Editing a minibinder against the endoribonuclease YbeY

The target is endoribonuclease YbeY from Alteromonas mediterranea.

Target sequence: MTAIIDVQQAFEGEEVISIDIPSPAELELWANAVLKYEGLSDQEVTIRFTDEAESQSLNSEYRGKHKPTNVLSFPFEAPPGIEINLLGDLVICAPVISREAEEQDKQVSDHYAHMTVHGLLHLMGYDHIDDAEAEEMEGKEIDILAQLGIDNPYDADE

Starting binder: DEEELVESIIDRIRDVAFKFIDEMAEEEGIDEDDEEAKEQAAESWMVIFARPIRRMIRELKDEYDEEELTEVLEDWVEKELKRIVEYLKRNDR

Co-folded model of the target and the binder:
């Protein structure tokens, strides 16, 4: 079980945001936990860290919303009859993650882990359109994060 | 050589992405008359698609000639753009 992660940073050029973006080792650890939980191996994913301007632009282009968001997931679906071990792309807005962690009184690294796990499950086809799907997906997130030593992120929701 | 094939196909796929953005500009909140914004949006999409496209070219180059491969990938990108947009509109996160 080996995640292949292409990490990209797309911040504005004057100054890298000094926010705690995850290291490649942390991303690999989190992705491998998801793959192991789902019984998958040798999957490739691109994780792009971006700023609010790019996140807002992409969110507007893809979802019709004129604001930045924490994570955008772009699942890959190969043409019929073609098998490629590629999950897709995650675009993670670093400033939004940092702000959310502070607002929710969470460690930034824990919030990144949650958002990365969340995004990877989306790439694998999980969704939360209705309550049953939400319970299933959230349950997987909780289990995977617990294996990583991270508290249930949904206990602080309210 | 392989890189030339990849770049040629990516250039054609960029045109598909721009056409999609142009058709959806009003719905996506892009000023229909702002050509620079539309081109930037298309480039952002190509950043996301470049890796899958490169991967598919490598997997398929022995089975498809360049013209066939380009047509398969153009069709794939158009369908994938529509699919991803619908998927993301259903999900808030």
């Amino acid at each position: 079980m080996t995640a292949i992660i292409d990490v990209q940073q797309a911040f504005e050029g004057e100054e890298v945001i000094s926010i705690d973006i995850p290291s490649p080792a942390e991303l690999e650890l989190w992705a491998n936990a998801v793959l192991k939980y789902e019984g998958l191996s040798d999957q490739e994913v691109t994780i792009r860290f971006t700023d609010e301007a790019e996140s807002q632009s992409l969110n507007s282009e893809y979802r019709g919303k004129h604001k930045p968001t924490n994570v955008l997931s772009f699942p890959f679906e190969a043409p019929p009859g073609i098998e490629i071990n590629l999950l897709g792309d995650l675009v993670i807005c670093a400033p939004v993650i940092s702000r959310e962690a502070e607002e929710q009184d969470k460690q930034v690294s824990d919030h990144y882990a949650h958002m990365t796990v969340h995004g990877l499950l989306h790439l694998m086809g999980y969704d939360h359109i209705d309550d049953a799907e939400a319970e299933e997906m959230e349950g997987k997130e909780i289990d995977i994060l617990a294996q990583l030593g991270i508290d249930n992120p949904y206990d602080a929701d309210e | 050589d392989e890189e030339e094939l990849v770049e040629s196909i990516i250039d054609r796929i960029r045109d598909v992405a721009f056409k999609f953005i142009d058709e959806m500009a009003e719905e996506e909140g892009i000023d229909e008359d702002d050509e620079e914004a539309k081109e930037q949006a298309a480039e952002s999409w190509m950043v996301i698609f470049a890796r899958p496209i490169r991967r598919m070219i490598r997997e398929l180059k022995d089975e498809y000639d360049e013209e066939e491969l380009t047509e398969v990938l153009e069709d794939w990108v158009e369908k994938e753009l529509k699919r991803i947009v619908e998927y993301l509109k259903r999900n808030d996160r």

None of these binders has been made or tested; all structures and binding effects are computed.

I'm tempted to drop Ile48Leu/Leu88Met. Would that mean missing a better binder? Prediction: no, it binds about the same, so the starting design remains the parent. In the binder's second helix, Leu48 meets the target's Phe74 and Asp89, as isoleucine does. In the third helix, Met88 adds target Leu72 but loses a backbone hydrogen bond to Arg63. Both swaps keep a similarly sized hydrophobic side chain, which may be why little changes.

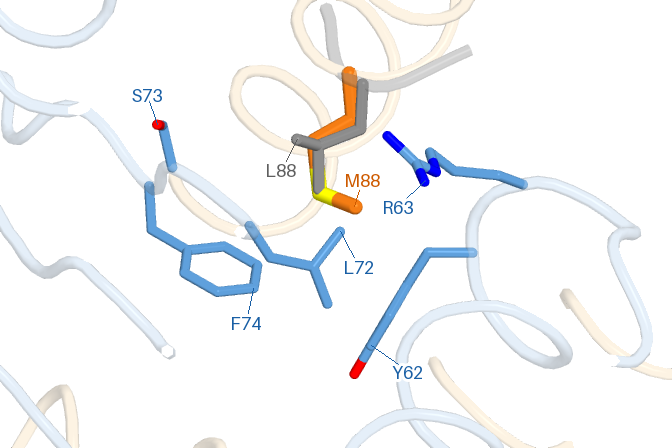
Leu88Met near target Tyr62, Arg63, Leu72 and Phe74, with the old side chain gray, the new one orange and target residues blue. Each close-up shows one of several predicted models, with close polar atoms joined by dashes; the discussion ignores those that don't recur across predictions.

Before I order Ile30Val/Ile84Asn, does it hurt binding? Prediction: no, it helps, and this mutant becomes the parent. Loop residue 30 goes from no steady contact to grazing target Glu61. In the third helix, Asn84 lies against target Phe74 just as isoleucine does, so this spot seems to accept a polar group. Binder Met24, Ser44 and Ile48 gain packing, suggesting a small resettling that can't be pinned on either edit.

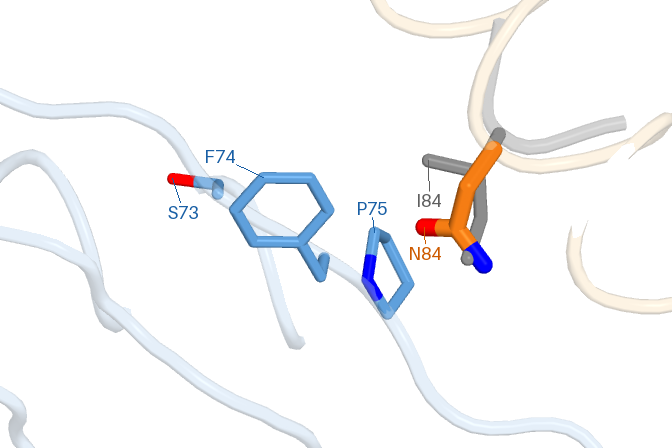
Ile84Asn beside target Ser73, Phe74 and Pro75.

Does Ala25Leu/Leu88Met gain or lose affinity? Prediction: neither, and the parent stays. Position 25, in the first helix, makes no steady target contact with either side chain. Met88 keeps target Phe74 but gives up leucine's contacts with Arg63 and Leu72, which hints that those are dispensable.

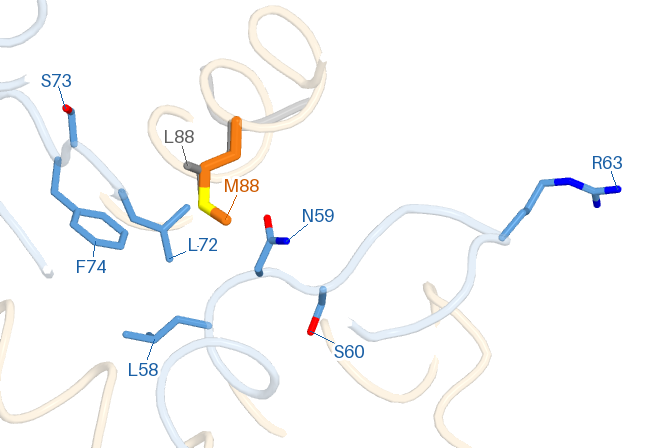
Leu88Met with target Arg63, Leu72 and Phe74.

Could Leu88Asn/Asp92Asn cost the binder some grip? Prediction: no, the grip stays much as before, and neither edit is kept. Asn88 rests on target Tyr62 instead of Arg63, Leu72 and Phe74. In the binder's tail, removing the charge at 92 reduces salt bridges with target Arg63 and Lys65 to faint contacts. The contacts don't explain why these losses cost so little.

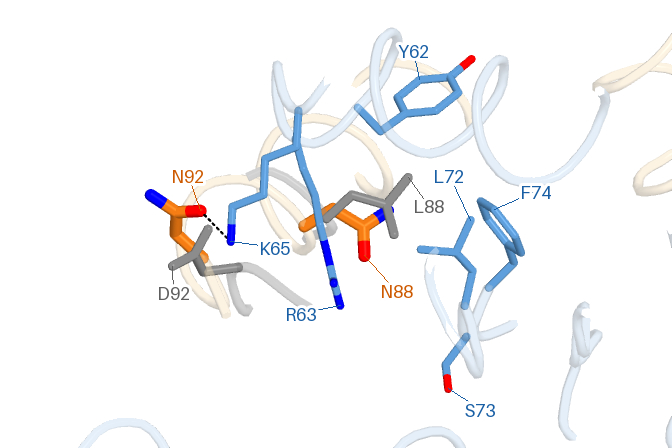
Leu88Asn/Asp92Asn near target Tyr62, Arg63, Lys65 and Phe74.

Does Ile21Leu/Ile48Leu/Leu88Asn hold on as well as the parent? Prediction: yes, even better, and all three edits carry forward. Leu21, in the first helix, preserves a contact with target Tyr62. Leu48 trades target Leu58 for Arg48 while keeping Phe74, Asp89 and Val91, and neighboring binder Phe49 picks up target Phe74 and Phe76. Asn88 now hydrogen-bonds to the backbone of target Ser73, something a leucine side chain cannot do. The edits at 48 and 88 have each appeared in a neutral mutant, so the gain may depend on the combination.

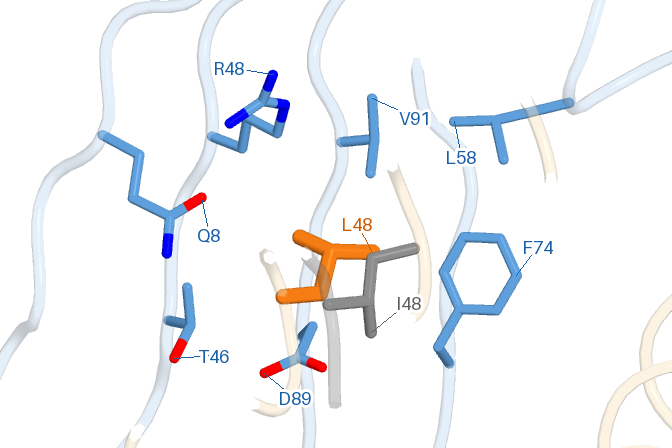
Ile48Leu among target Arg48, Leu58, Phe74, Asp89 and Val91.

Would skipping Leu21Met/Arg55Ile/Tyr87Phe mean overlooking an improvement? Prediction: no, binding is about level, so the parent stands. Met21 shifts from target Tyr62 to Glu61. In the second helix, Ile55 keeps target Ile84 but cannot form arginine's salt bridge with Glu44. In the third, Phe87 still lies on target Ser73 and Pro75 but, lacking a hydroxyl, loses the hydrogen bond to the His122 backbone. Neither polar link appears essential.

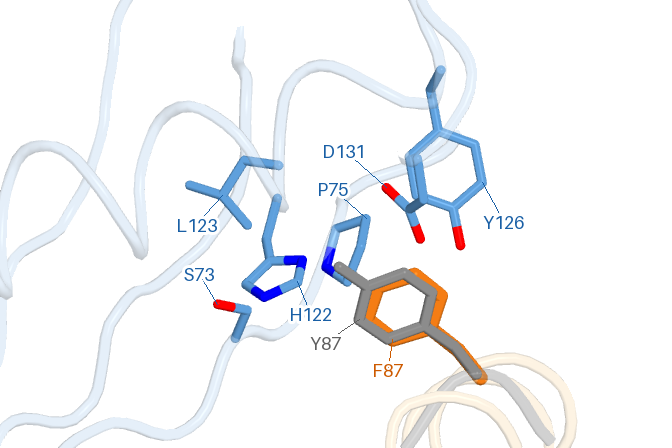
Tyr87Phe beside target Ser73, Pro75 and His122.

Would Gln40Ile harm binding? Prediction: no, it improves it, and the edit joins the parent. In the second helix, Gln40 touches only target Ser57, whereas Ile40 reaches Glu54 too, and binder Ala37 also settles against Ser57. As the only edit, it earns the credit. A branched hydrocarbon probably fits this target helix more snugly than a flexible amide, even though its partners are polar.

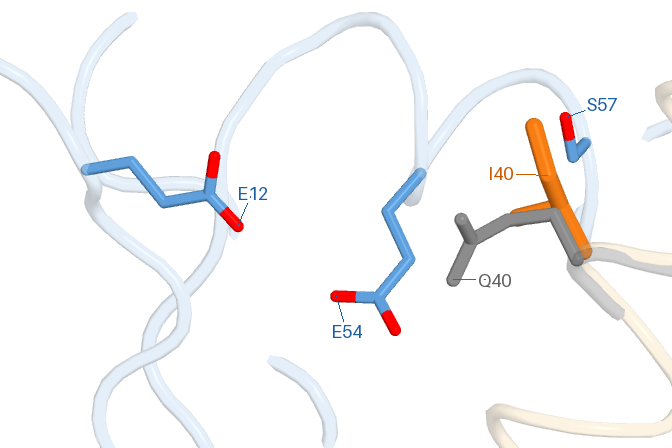
Gln40Ile facing target Glu54 and Ser57.

Does affinity rise or fall with Ser44Glu/Arg51Lys/Arg83Lys? Prediction: it falls, and the mutant is set aside. In the second helix, Ser44 hydrogen-bonds to target Glu54; glutamate bonds to Ser57 instead and puts a negative charge beside Glu54. Lys51 preserves the salt bridge to target Asp6. In the third helix, Lys83 keeps its bridge to target Glu77 but loses arginine's packing and its hydrogen bond to the Pro75 backbone. Repulsion at 44 and thinner contact at 83 are both plausible causes.

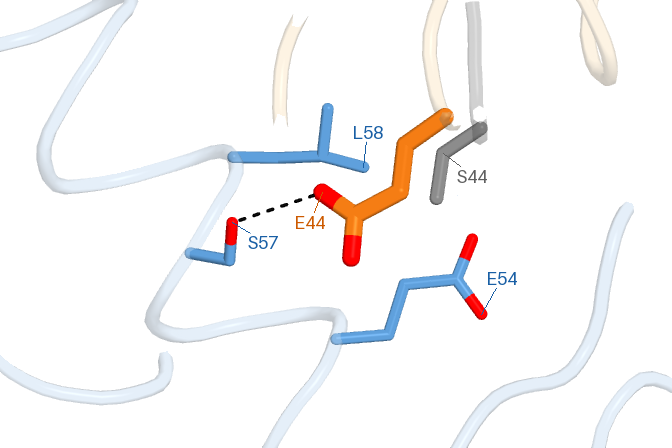
Ser44Glu near target Glu54, Ser57 and Leu58.

Might Lys38Glu/Ser44Thr loosen the grip? Prediction: no, the grip tightens, making this the new parent. Thr44 retains serine's hydrogen bond to target Glu54 and its contact with Leu58, while adding a methyl group that may improve the fit. Glu38, in the same helix, touches target Glu61 as lysine does, but now pairs like charges. The mutant improves despite that, so such a pairing isn't always prohibitive, though the contacts leave the gain unexplained.

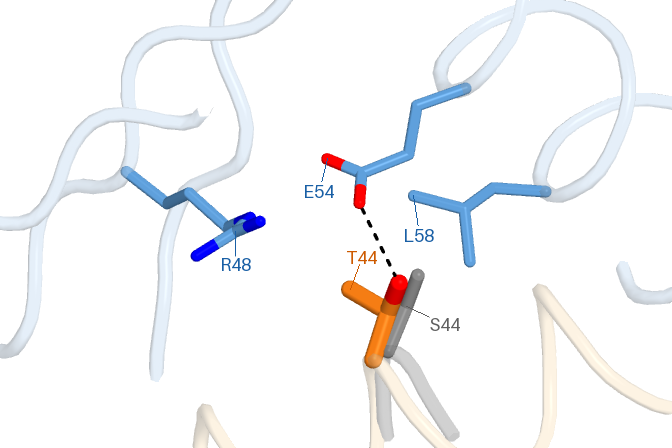
Ser44Thr with target Arg48, Glu54 and Leu58.

Does Ile40Val/Trp76His hold the target just as well? Prediction: no, it holds less well, and the parent is retained. Val40 touches target Glu54 and Ser57, as isoleucine does. In the third helix, His76 keeps the hydrogen bond to the target's Glu77 backbone and the contact with Pro79, but swaps Phe76 for Ala78. The smaller ring probably covers this hydrophobic loop less well, although trimming residue 40 may also matter.

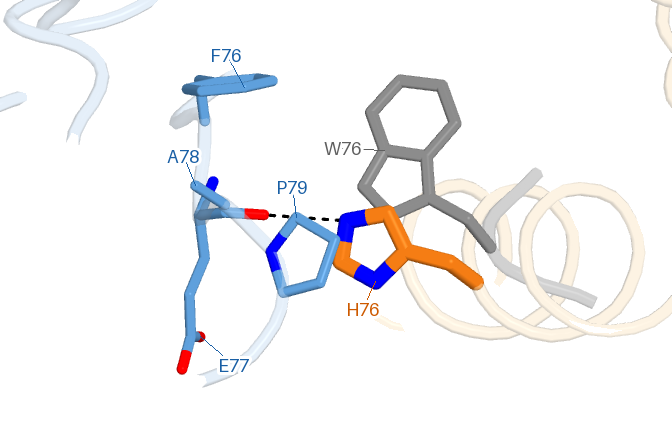
Trp76His against target Phe76, Glu77, Ala78 and Pro79.

If I leave out Asp34Ser/Asp92Tyr, am I passing up a better binder? Prediction: no, binding declines sharply, so both edits go. Ser34 removes a loop charge near target Glu61 and makes no steady contact. Tyr92 leans on target Arg63, replacing salt bridges to Arg63 and Lys65, while binder Leu21 and Ala37 lose their contacts. Asn92 also gave up those bridges in a neutral mutant, so charge loss alone is a weak explanation. Tyrosine's bulk or the change at 34 could be responsible.

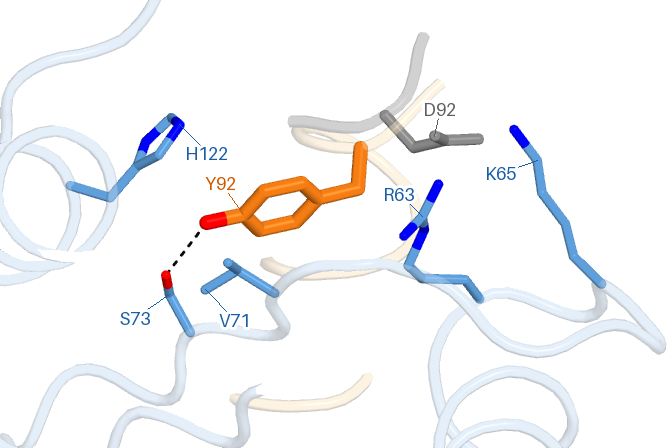
Asp92Tyr near target Arg63 and Lys65.

Is Phe49Asn/Glu80Asp bad for binding? Prediction: no, it is essentially neutral, and the parent is unchanged. Phe49 packs against target Phe74, Phe76, Leu86 and Asp89, whereas asparagine only brushes Phe76 and Asp89. In the third helix, the shorter Asp80 loses target Phe76 and a hydrogen bond to the Glu77 backbone, just grazing Pro75. Binder Arg83 and Asn88 gain contacts, but these hardly account for so mild a result.

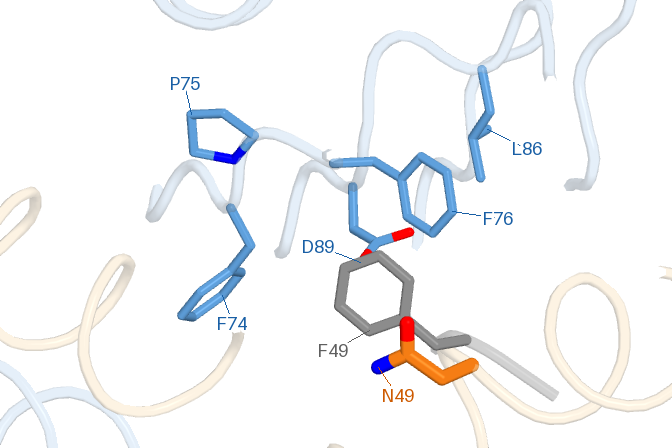
Phe49Asn beside target Phe74, Phe76, Leu86 and Asp89.

Does Ala37Val/Pro52Leu strengthen or weaken binding? Prediction: it weakens it greatly, and the mutant is discarded. Both edits enlarge side chains in the second helix. Val37 keeps target Ser57 and Glu61, and Leu52 adds target Ile84 to proline's partners, Phe76 and Leu86. Meanwhile binder Ile40 loses target Glu54. Extra bulk at either site may push the helix out of place.

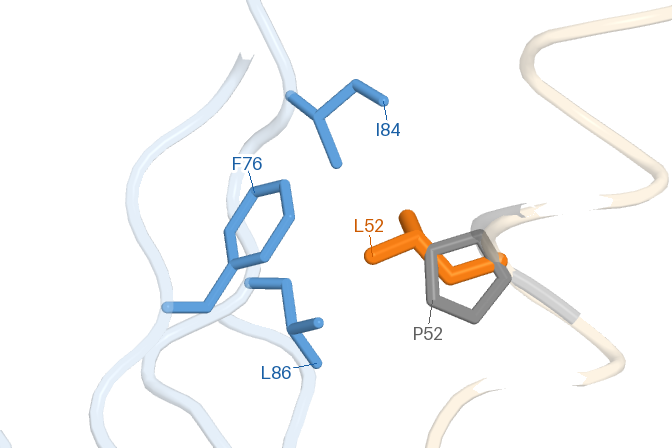
Pro52Leu against target Phe76, Ile84 and Leu86.

Could Asp33Val/Pro52Ala cost some grip? Prediction: no, it grips more firmly and takes over as the parent. Loop residue 33 has no steady target contact before or after. Ala52 keeps target Phe76 and lets go of Leu86, while binder Ala41 gains a backbone hydrogen bond to target Tyr62 and Thr44 reaches Arg48. Alanine may relieve a proline's strain on the helix without leucine's bulk, but removing the charge at 33 could contribute too.

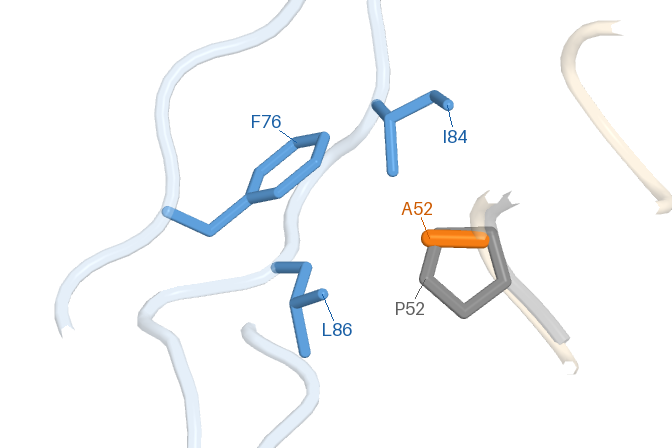
Pro52Ala with target Phe76, Ile84 and Leu86.

Does Val30Leu/Met46Ile/Asn91Leu hold on as well as before? Prediction: yes, about as well, so the parent stays. Positions 30 and 46 make no steady target contact in either form. In the tail, Leu91 still touches target His122 but exchanges asparagine's hydrogen bond to Asp127 for a backbone bond to Arg63, possibly an even trade.

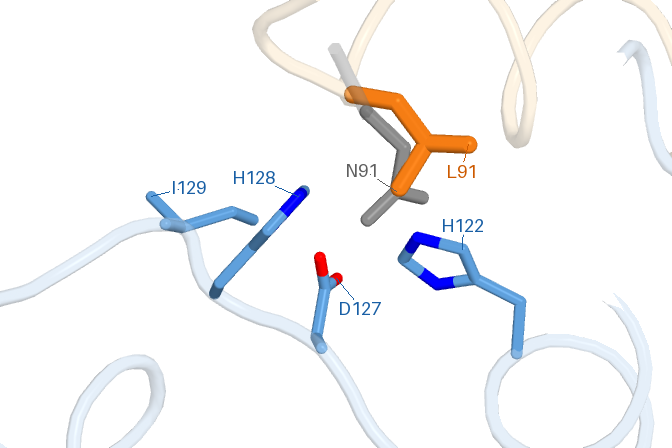
Asn91Leu near target His122 and Asp127.

The best design overall is the parent made by adding Asp33Val/Pro52Ala. It is predicted to bind far better than the start, with a confidently modelled interface, and carries Ile21Leu/Ile30Val/Asp33Val/Lys38Glu/Gln40Ile/Ser44Thr/Ile48Leu/Pro52Ala/Ile84Asn/Leu88Asn.

Final binder: DEEELVESIIDRIRDVAFKFLDEMAEEEGVDEVDEEAEEIAAETWMVLFARAIRRMIRELKDEYDEEELTEVLEDWVEKELKRNVEYNKRNDR

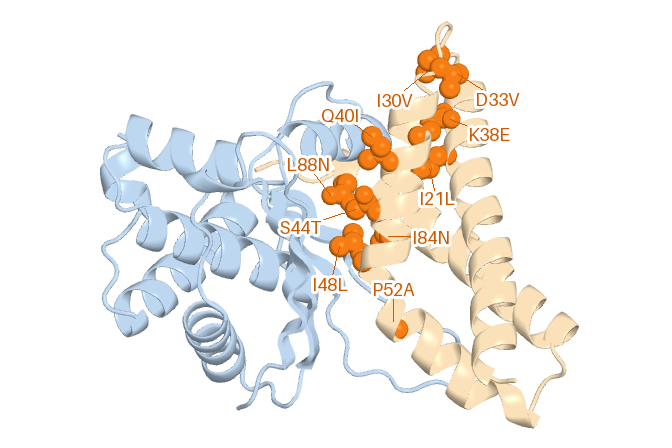
The final complex, with the target pale blue, the binder pale orange and side chains that differ from the start as orange spheres.

The predictions favor a binder whose second and third helices lay hydrophobic side chains over the target's Tyr62, Phe74, Phe76 and Pro79. Binder Trp45, Leu48, Met56 and Trp76 supply much of that cover, with a large ring apparently preferred at 76. Against target Glu54, Ser57 and Leu58, the favored pairing is isoleucine at binder position 40, the one individually demonstrated gain in the models, and a small hydroxyl-bearing residue at 44. Asparagines at binder positions 84 and 88 can bond to the target backbone at Pro75 and Ser73, while binder Arg51 and Arg83 complement target Asp6 and Glu77.

The predictions also favor keeping binder positions 37 and 52 small, and avoiding glutamate at 44, lysine at 83 and tyrosine at 92, though each warning comes from a mutant with several edits. Positions 49, 55, 80, 87 and 91 look more forgiving, despite the contacts they make.